# Fitting a minibinder to a UPF0374 protein

The binder covers a surface built around an exposed strand of a UPF0374 protein from Paenibacillaceae, flanked by aromatic and aliphatic side chains. In this 66-residue minibinder, the third strand pairs with that target strand, and the first helix lies over the side chains. All structures and binding effects here come from computation, not experiment.

Target sequence: MNKPVTIQAYKFGGRLHYEWQAEIVQQTEQYVMVLCQANRTFIHHTKGTTFTIPYPSLEVFYFDQWYTAAISFQAEERLMYYCNIAMPVKLQNDVLSFVDLDLDYLKEPDEDWKVVDREEFERHQQQYSYPAELVEQAEQGLQTLQQVVASGQFPFDGSINYALLKQSLQGTAIADFK

Starting binder: MLNVFELIDKAEELPDAGDRLILRERYPGRIVAIVMERQEDPDTGTTEIRIYLRPARDDDVDDEVR

The two are predicted to dock like this:
Amino acid sequence: MNKPVTIQAYKFGGRLHYEWQAEIVQQTEQYVMVLCQANRTFIHHTKGTTFTIPYPSLEVFYFDQWYTAAISFQAEERLMYYCNIAMPVKLQNDVLSFVDLDLDYLKEPDEDWKVVDREEFERHQQQYSYPAELVEQAEQGLQTLQQVVASGQFPFDGSINYALLKQSLQGTAIADFK
Amino acid sequence: MLNVFELIDKAEELPDAGDRLILRERYPGRIVAIVMERQEDPDTGTTEIRIYLRPARDDDVDDEVR
């Protein structure tokens, strides 16, 4: 039904850091949306630890934006938003890969949006020799993401909800609508 | 409430194979237990941490890391 895909998050410099399994449920020219099922395998490659993750999620990866958006469903009406600042995604050979750039923008239930890991971003600029252009793109990506959130644009417009999750879990591909 | 990466970070604090941690979270209309169990594959030495949800139980407050 849905097309299987492997998600790979790299650190800058080509190091594979995280890996998890998903299924493509929608693809447009701008983004690919995947379903990550509960109990999926999640690999922390740096530490060699494998996890099972209890929350299903719908996750959006952009071909032309410097952020991702993951919507985790902790209960029917209890959504958690987690957005990585990252280089635009590449899709090749059933692998979605992206380079994570440390900064995250997230919203937990009943809390306001917040930026996290800025100290790590600043430390990694020195440790991994981020080019100035990369730093500028990451900061612009965060600003753009914050504006998209504030204006209530997809995927922060309520269209990624429990009904969509249930439809995706039945293996039905999501039509090109929002 | 813990996102996936906070959950992973918390689970990695489990020091030994066989260790277990239970967190209680208030969800709409119920209390949920988030259970984290650390295991090691005896053949490969690979660490697996299972994270799953279940209804909270009255006796969860006495669960201990092993």
């Amino acid at each position: 039904m849905n097309k299987p895909v492997t998600i790979q998050a790299y650190k800058f410099g080509g190091r594979l850091h995280y890996e998890w399994q998903a299924e493509i449920v929608q693809q447009t020219e701008q983004y690919v949306m995947v379903l990550c099922q509960a109990n999926r395998t999640f690999i922390h490659h740096t530490k060699g630890t494998t996890f099972t993750i209890p929350y299903p999620s719908l996750e959006v990866f952009y071909f032309d934006q410097w952020y991702t958006a993951a919507i985790s469903f902790q209960a029917e009406e209890r959504l958690m938003y987690y957005c990585n600042i990252a280089m635009p995604v590449k899709l090749q050979n059933d692998v979605l890969s992206f380079v994570d750039l440390d900064l995250d923008y997230l919203k937990e239930p009943d809390e306001d949006w917040k930026v996290v890991d800025r100290e790590e971003f600043e430390r990694h600029q020195q440790q991994y020799s981020y080019p100035a252009e990369l730093v500028e793109q990451a900061e612009q990506g965060l600003q753009t993401l914050q504006q998209v959130v504030a204006s209530g644009q997809f995927p922060f417009d309520g269209s990624i909800n429990y009904a969509l999750l249930k439809q995706s879990l039945q293996g039905t591909a999501i039509a090109d609508f929002k | 409430m813990l996102n996936v990466f906070e959950l992973i970070d918390k689970a990695e604090e489990l020091p030994d194979a066989g260790d277990r941690l239970i967190l209680r979270e208030r969800y709409p209309g119920r209390i949920v237990a988030i259970v984290m169990e650390r295991q090691e594959d005896p053949d490969t030495g690979t660490t697996e941490i299972r994270i799953y949800l279940r209804p909270a139980r009255d006796d969860d407050v006495d669960d201990e890391v092993r």

Each candidate makes substitutions in the parent, the best binder so far, and is compared with it.

## 1. Positions 1, 8 and 12

With methionine 1 to tyrosine, isoleucine 8 to valine and glutamate 12 to phenylalanine, predicted binding is far weaker. In the parent, Met1 touches target Gln74, helical Ile8 rests on target Phe42, Phe51 and Ile53, and Glu12 forms a salt bridge with target Lys47. The candidate has no reliable docked position, and no single substitution can be blamed.

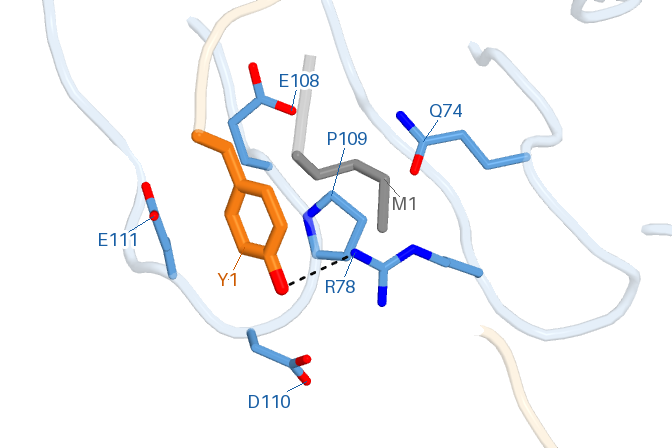
Methionine 1 to tyrosine near target Gln74, Arg78 and Glu108, with the old side chain gray, the new one orange and target residues blue. Here and below, any dashes link polar atoms that lie close in one sampled model; a bond that most other predictions lack is treated as absent in the text.

## 2. Position 11

Modelling alanine 11 to glutamine suggests much poorer binding. The alanine's methyl group points from the helix onto target Phe51, and with glutamine the complex is no longer well defined. A long polar side chain probably fits badly against that ring.

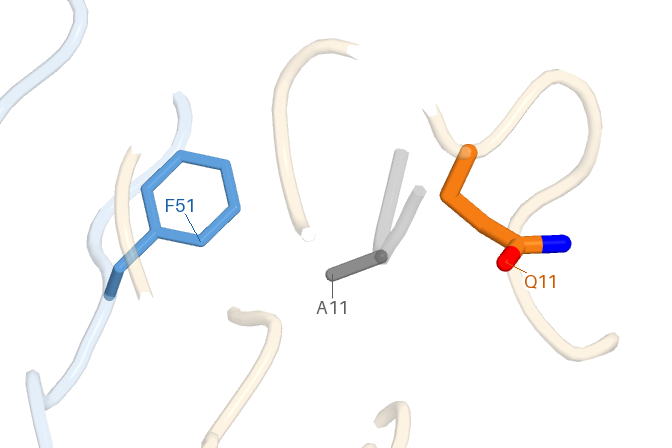
Alanine 11 to glutamine, overlaid on the parent's pose beside target Phe51.

## 3. Position 8

The isoleucine 8 to threonine candidate is dropped, with a large predicted loss and no dependable placement. Threonine keeps the branched shape but is shorter and carries a hydroxyl, likely a poor match for the greasy patch of target Phe42, Phe51 and Ile53.

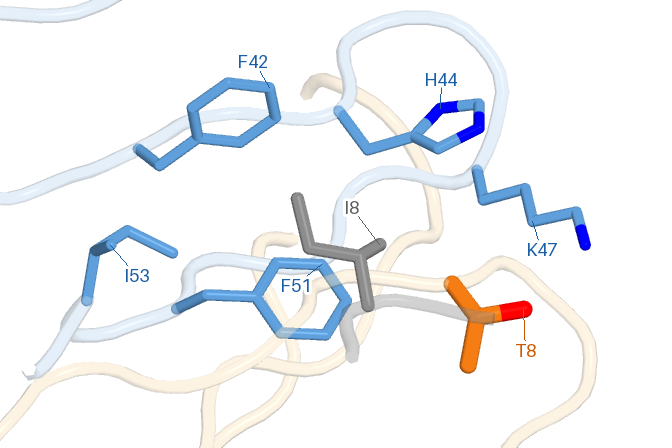
Isoleucine 8 to threonine, overlaid on the parent's pose near target Phe42, Phe51 and Ile53.

## 4. Positions 4, 5 and 63

Together, valine 4 to threonine, phenylalanine 5 to lysine and aspartate 63 to serine harm predicted binding. Thr4 still touches target Ile53, and loop position 63 has no lasting contact either way. Lys5 keeps target Tyr82 and gains a salt bridge to target Asp117, but gives up target Tyr18 and Phe42. That lost aromatic packing is a plausible, though unisolated, cause.

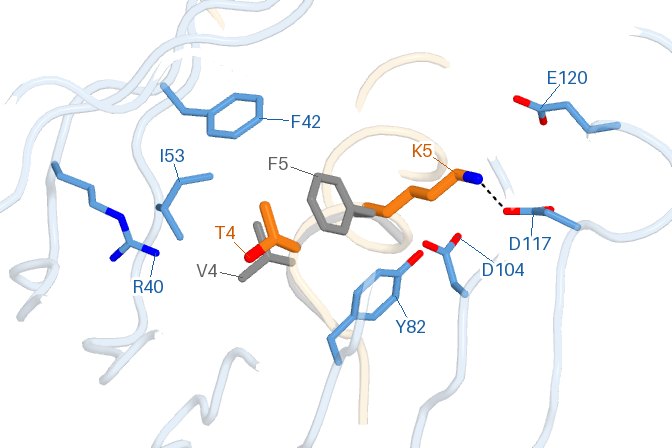
Phenylalanine 5 to lysine and valine 4 to threonine, with target Phe42, Ile53, Tyr82 and Asp117.

## 5. Position 7

For leucine 7 to lysine, the computed change is a steep decrease in binding. The helix's Leu7 lies against target Pro54 and Tyr55, while the lysine candidate finds no convincing orientation. A charge presumably suits those rings poorly.

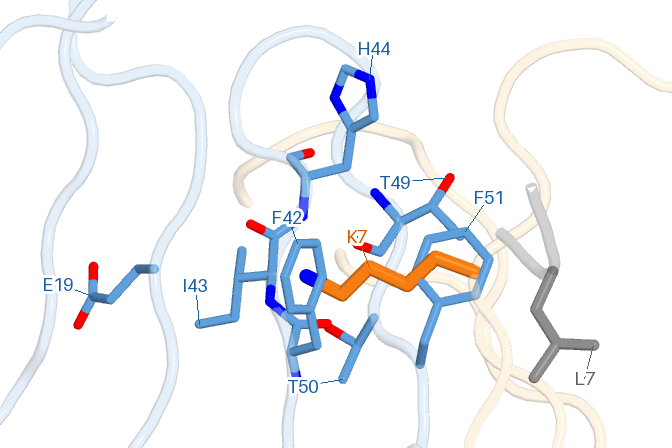
Leucine 7 to lysine, overlaid on the parent's pose, with target Phe42, His44 and Phe51 drawn.

## 6. Position 46

Once threonine 46 to arginine is introduced, the binder is predicted to hold more tightly, and this becomes the parent. Both residues, on the third strand, only graze target Gly48. Elsewhere, binder Val32 gains packing on target Phe177, but the local contacts do not explain the improvement.

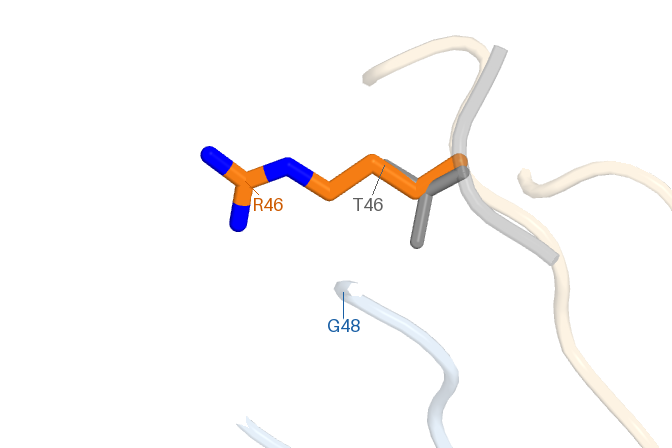
Threonine 46 to arginine beside target Gly48.

## 7. Position 28

Modelling proline 28 to leucine points to far poorer binding, with no trustworthy complex. This loop proline makes no persistent target contact, so any explanation is indirect: its rigid ring may help shape the loop in this parent.

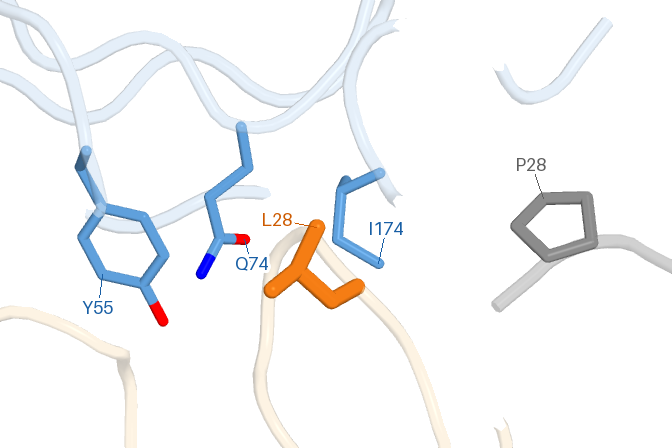
Proline 28 to leucine, overlaid on the parent's pose near target Tyr55, Gln74 and Ile174.

## 8. Position 4

Valine 4 to leucine brings no clear predicted gain or loss, and the parent stays. Either residue packs on target Phe42 and Ile53. Leu4 adds a backbone hydrogen bond to target Tyr55, while binder Leu7 loses target Pro54, so the changes may cancel.

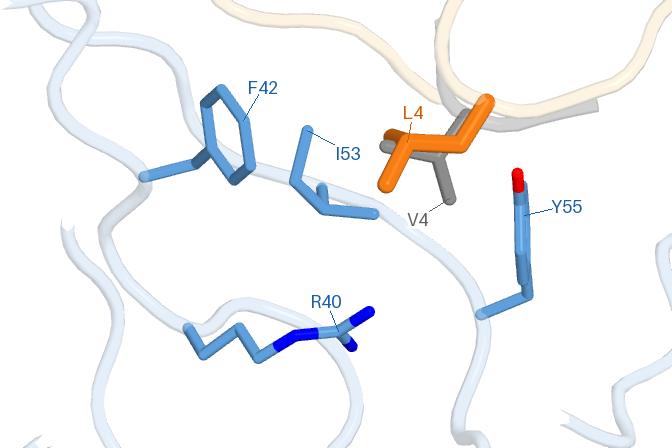
Valine 4 to leucine among target Phe42, Ile53 and Tyr55.

## 9. Position 11

Alanine 11 to glycine is very harmful to predicted binding and leaves the docking uncertain. Glycine removes the methyl that meets target Phe51 and also tends to loosen helices. Taken with the glutamine result, this suggests a site that wants a small nonpolar side chain.

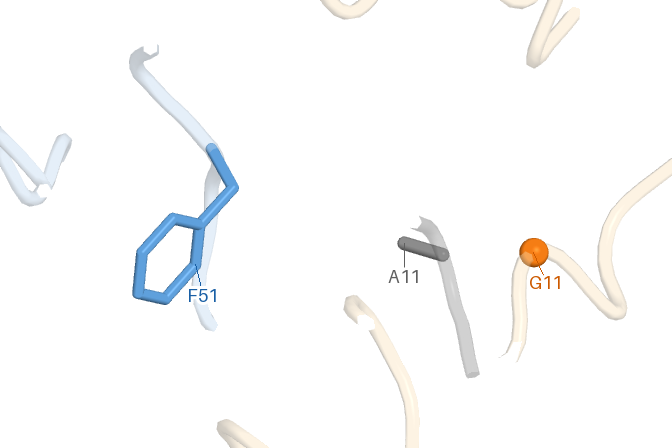
Alanine 11 to glycine beside target Phe51.

## 10. Position 12

For glutamate 12 to leucine, computed binding increases, and the candidate becomes the parent. The salt bridge to target Lys47 disappears, but leucine still packs against Lys47 and Phe51 and now reaches target Thr49. Binder Ile8 and Leu53 also pick up target Ile53 and Phe177 respectively, and binder Leu2 gains a backbone hydrogen bond to target Gln74. Nonpolar coverage seems worth more here than the ion pair.

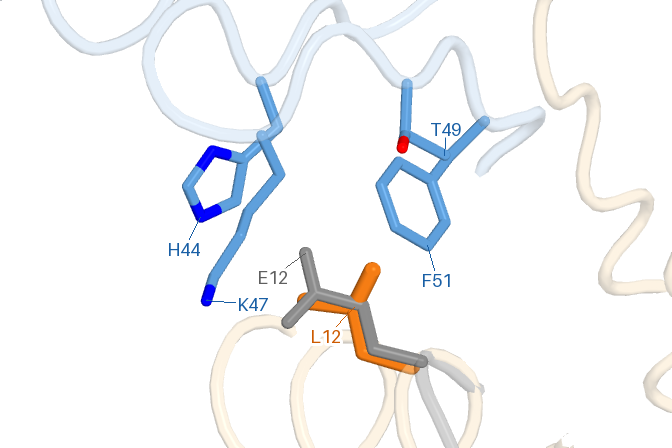
Glutamate 12 to leucine with target His44, Lys47, Thr49 and Phe51.

## 11. Position 28

With proline 28 to leucine in this parent, the binder is expected to hold far more loosely. Leucine, like proline, makes no stable target contact, and binder Leu2 loses its hydrogen bond to target Gln74. That alone hardly explains so large a drop.

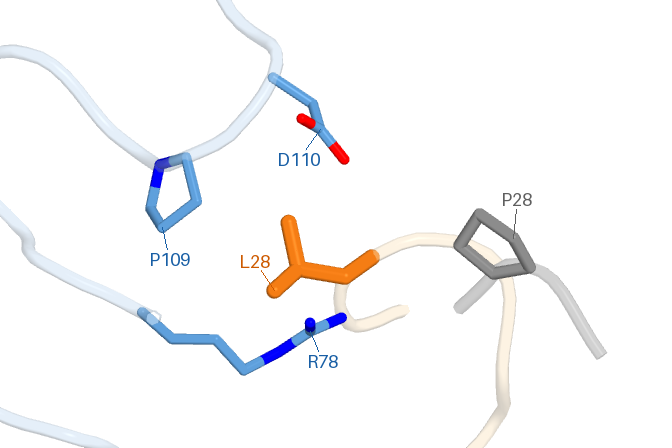
Proline 28 to leucine, with the parent overlaid on the new pose near target Arg78, Pro109 and Asp110.

## 12. Position 5

Modelling phenylalanine 5 to lysine alone indicates much weaker binding, without a credible bound arrangement. Phe5 sits among target Tyr18, Phe42 and Tyr82, and a flexible, charged chain probably cannot replace its ring. This supports the suspicion raised by candidate 4.

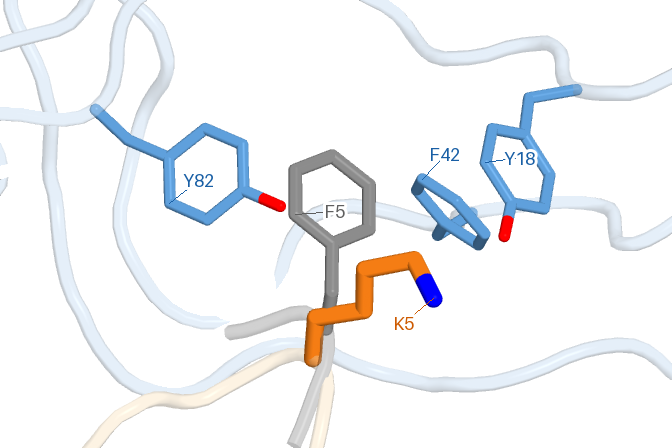
Phenylalanine 5 to lysine, overlaid on the parent's pose among target Tyr18, Phe42 and Tyr82.

## 13. Positions 1, 25 and 32

The candidate combining methionine 1 to glycine, glutamate 25 to glutamine and valine 32 to threonine is set aside, with far worse predicted binding and no secure placement. In the parent, Met1 only brushes the target and Glu25 skims target Tyr55, whereas Val32, on the second strand, packs on target Phe177. A hydroxyl there could be costly, but the effects cannot be separated.

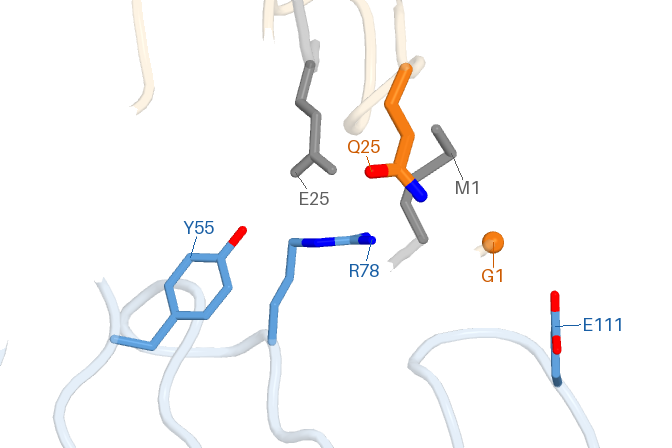
Methionine 1 to glycine and glutamate 25 to glutamine, with target Tyr55, Arg78 and Glu111.

## 14. Positions 4, 28 and 48

Together, valine 4 to leucine, proline 28 to leucine and glutamate 48 to isoleucine benefit predicted binding, and all pass into the new parent. Leu28 now packs on target Tyr162 and makes a backbone-to-backbone hydrogen bond with target Gln74. Leu4 keeps target Ile53, and position 48 still only grazes target Thr50. Binder Met1 gains target Tyr55, while binder Leu2, Phe5 and Ile8 lose target Gln74, Phe42 and Ile53 respectively.

In earlier parents, Leu4 alone was neutral and Leu28 alone was strongly unfavorable. The loop's fit therefore seems to depend on context, and the credit belongs to the combination.

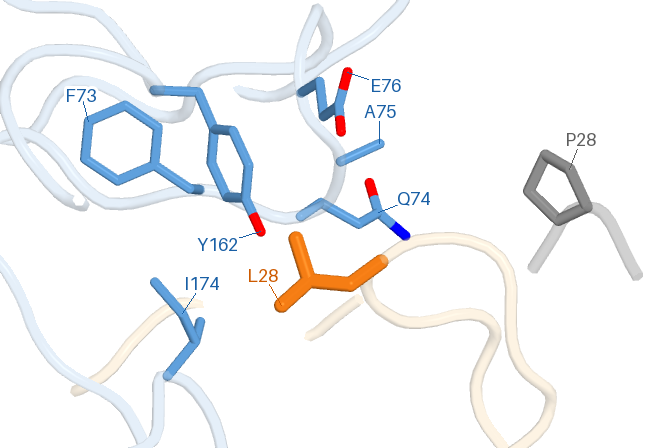
Proline 28 to leucine, with the parent overlaid on the new pose near target Phe73, Gln74 and Tyr162.

## 15. Position 25

For glutamate 25 to alanine, on the first strand, predicted binding rises, and the substitution is kept. The glutamate's hydrogen bond to target Gln74 goes, and alanine makes no lasting contact of its own. However, binder Leu2 and Leu4 gain backbone hydrogen bonds to target Tyr55, and binder Leu28 trades target Tyr162 for Phe73. Trimming the side chain may let its neighbors settle better.

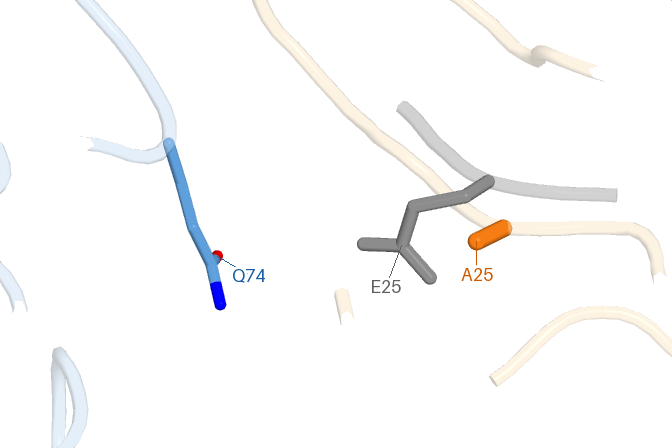
Glutamate 25 to alanine beside target Gln74.

## What the target wants

Candidate 15 is the best overall, with a confidently modelled interface and far better predicted binding than the start. It carries Leu4, Leu12, Ala25, Leu28, Arg46 and Ile48.

Final binder: MLNLFELIDKALELPDAGDRLILRARYLGRIVAIVMERQEDPDTGRTIIRIYLRPARDDDVDDEVR

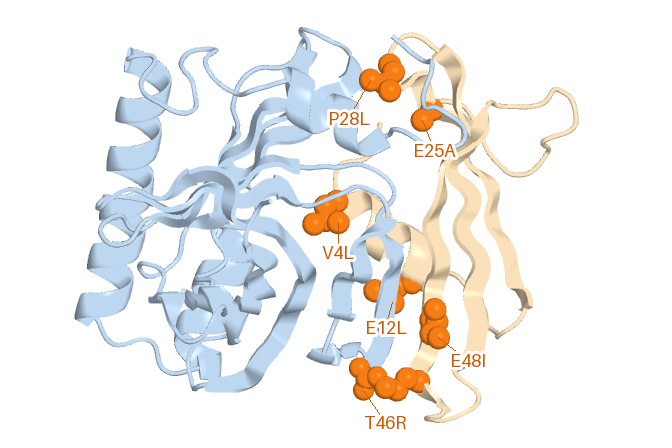
The final complex, with the target pale blue, the binder pale orange and the substituted side chains as orange spheres.

The predictions favor a nonpolar helix face. The binder wants Phe5 against target Tyr18 and Tyr82, Leu7 on target Pro54 and Tyr55, Ile8 over target Phe42 and Phe51, a small Ala11 on Phe51, and Leu12 across target Lys47, Thr49 and Phe51. Position 4 accepts valine or leucine against target Ile53.

Alongside, binder Thr47, Ile49 and Ile51 pair through their backbones with target Thr50 and Thr52, a feature present from the start and never varied. Binder Leu28, Arg30, Val32 and Pro55 cover target Phe177. The models also prefer arginine at 46 and, in the late design, alanine at 25, though neither gain has a clear direct cause.

They argue against lysine at binder positions 5 and 7, threonine at 8, glutamine or glycine at 11, and leucine at 28 without its accompanying substitutions. On this surface, nonpolar fit appears to count for more than an individual salt bridge or side-chain hydrogen bond.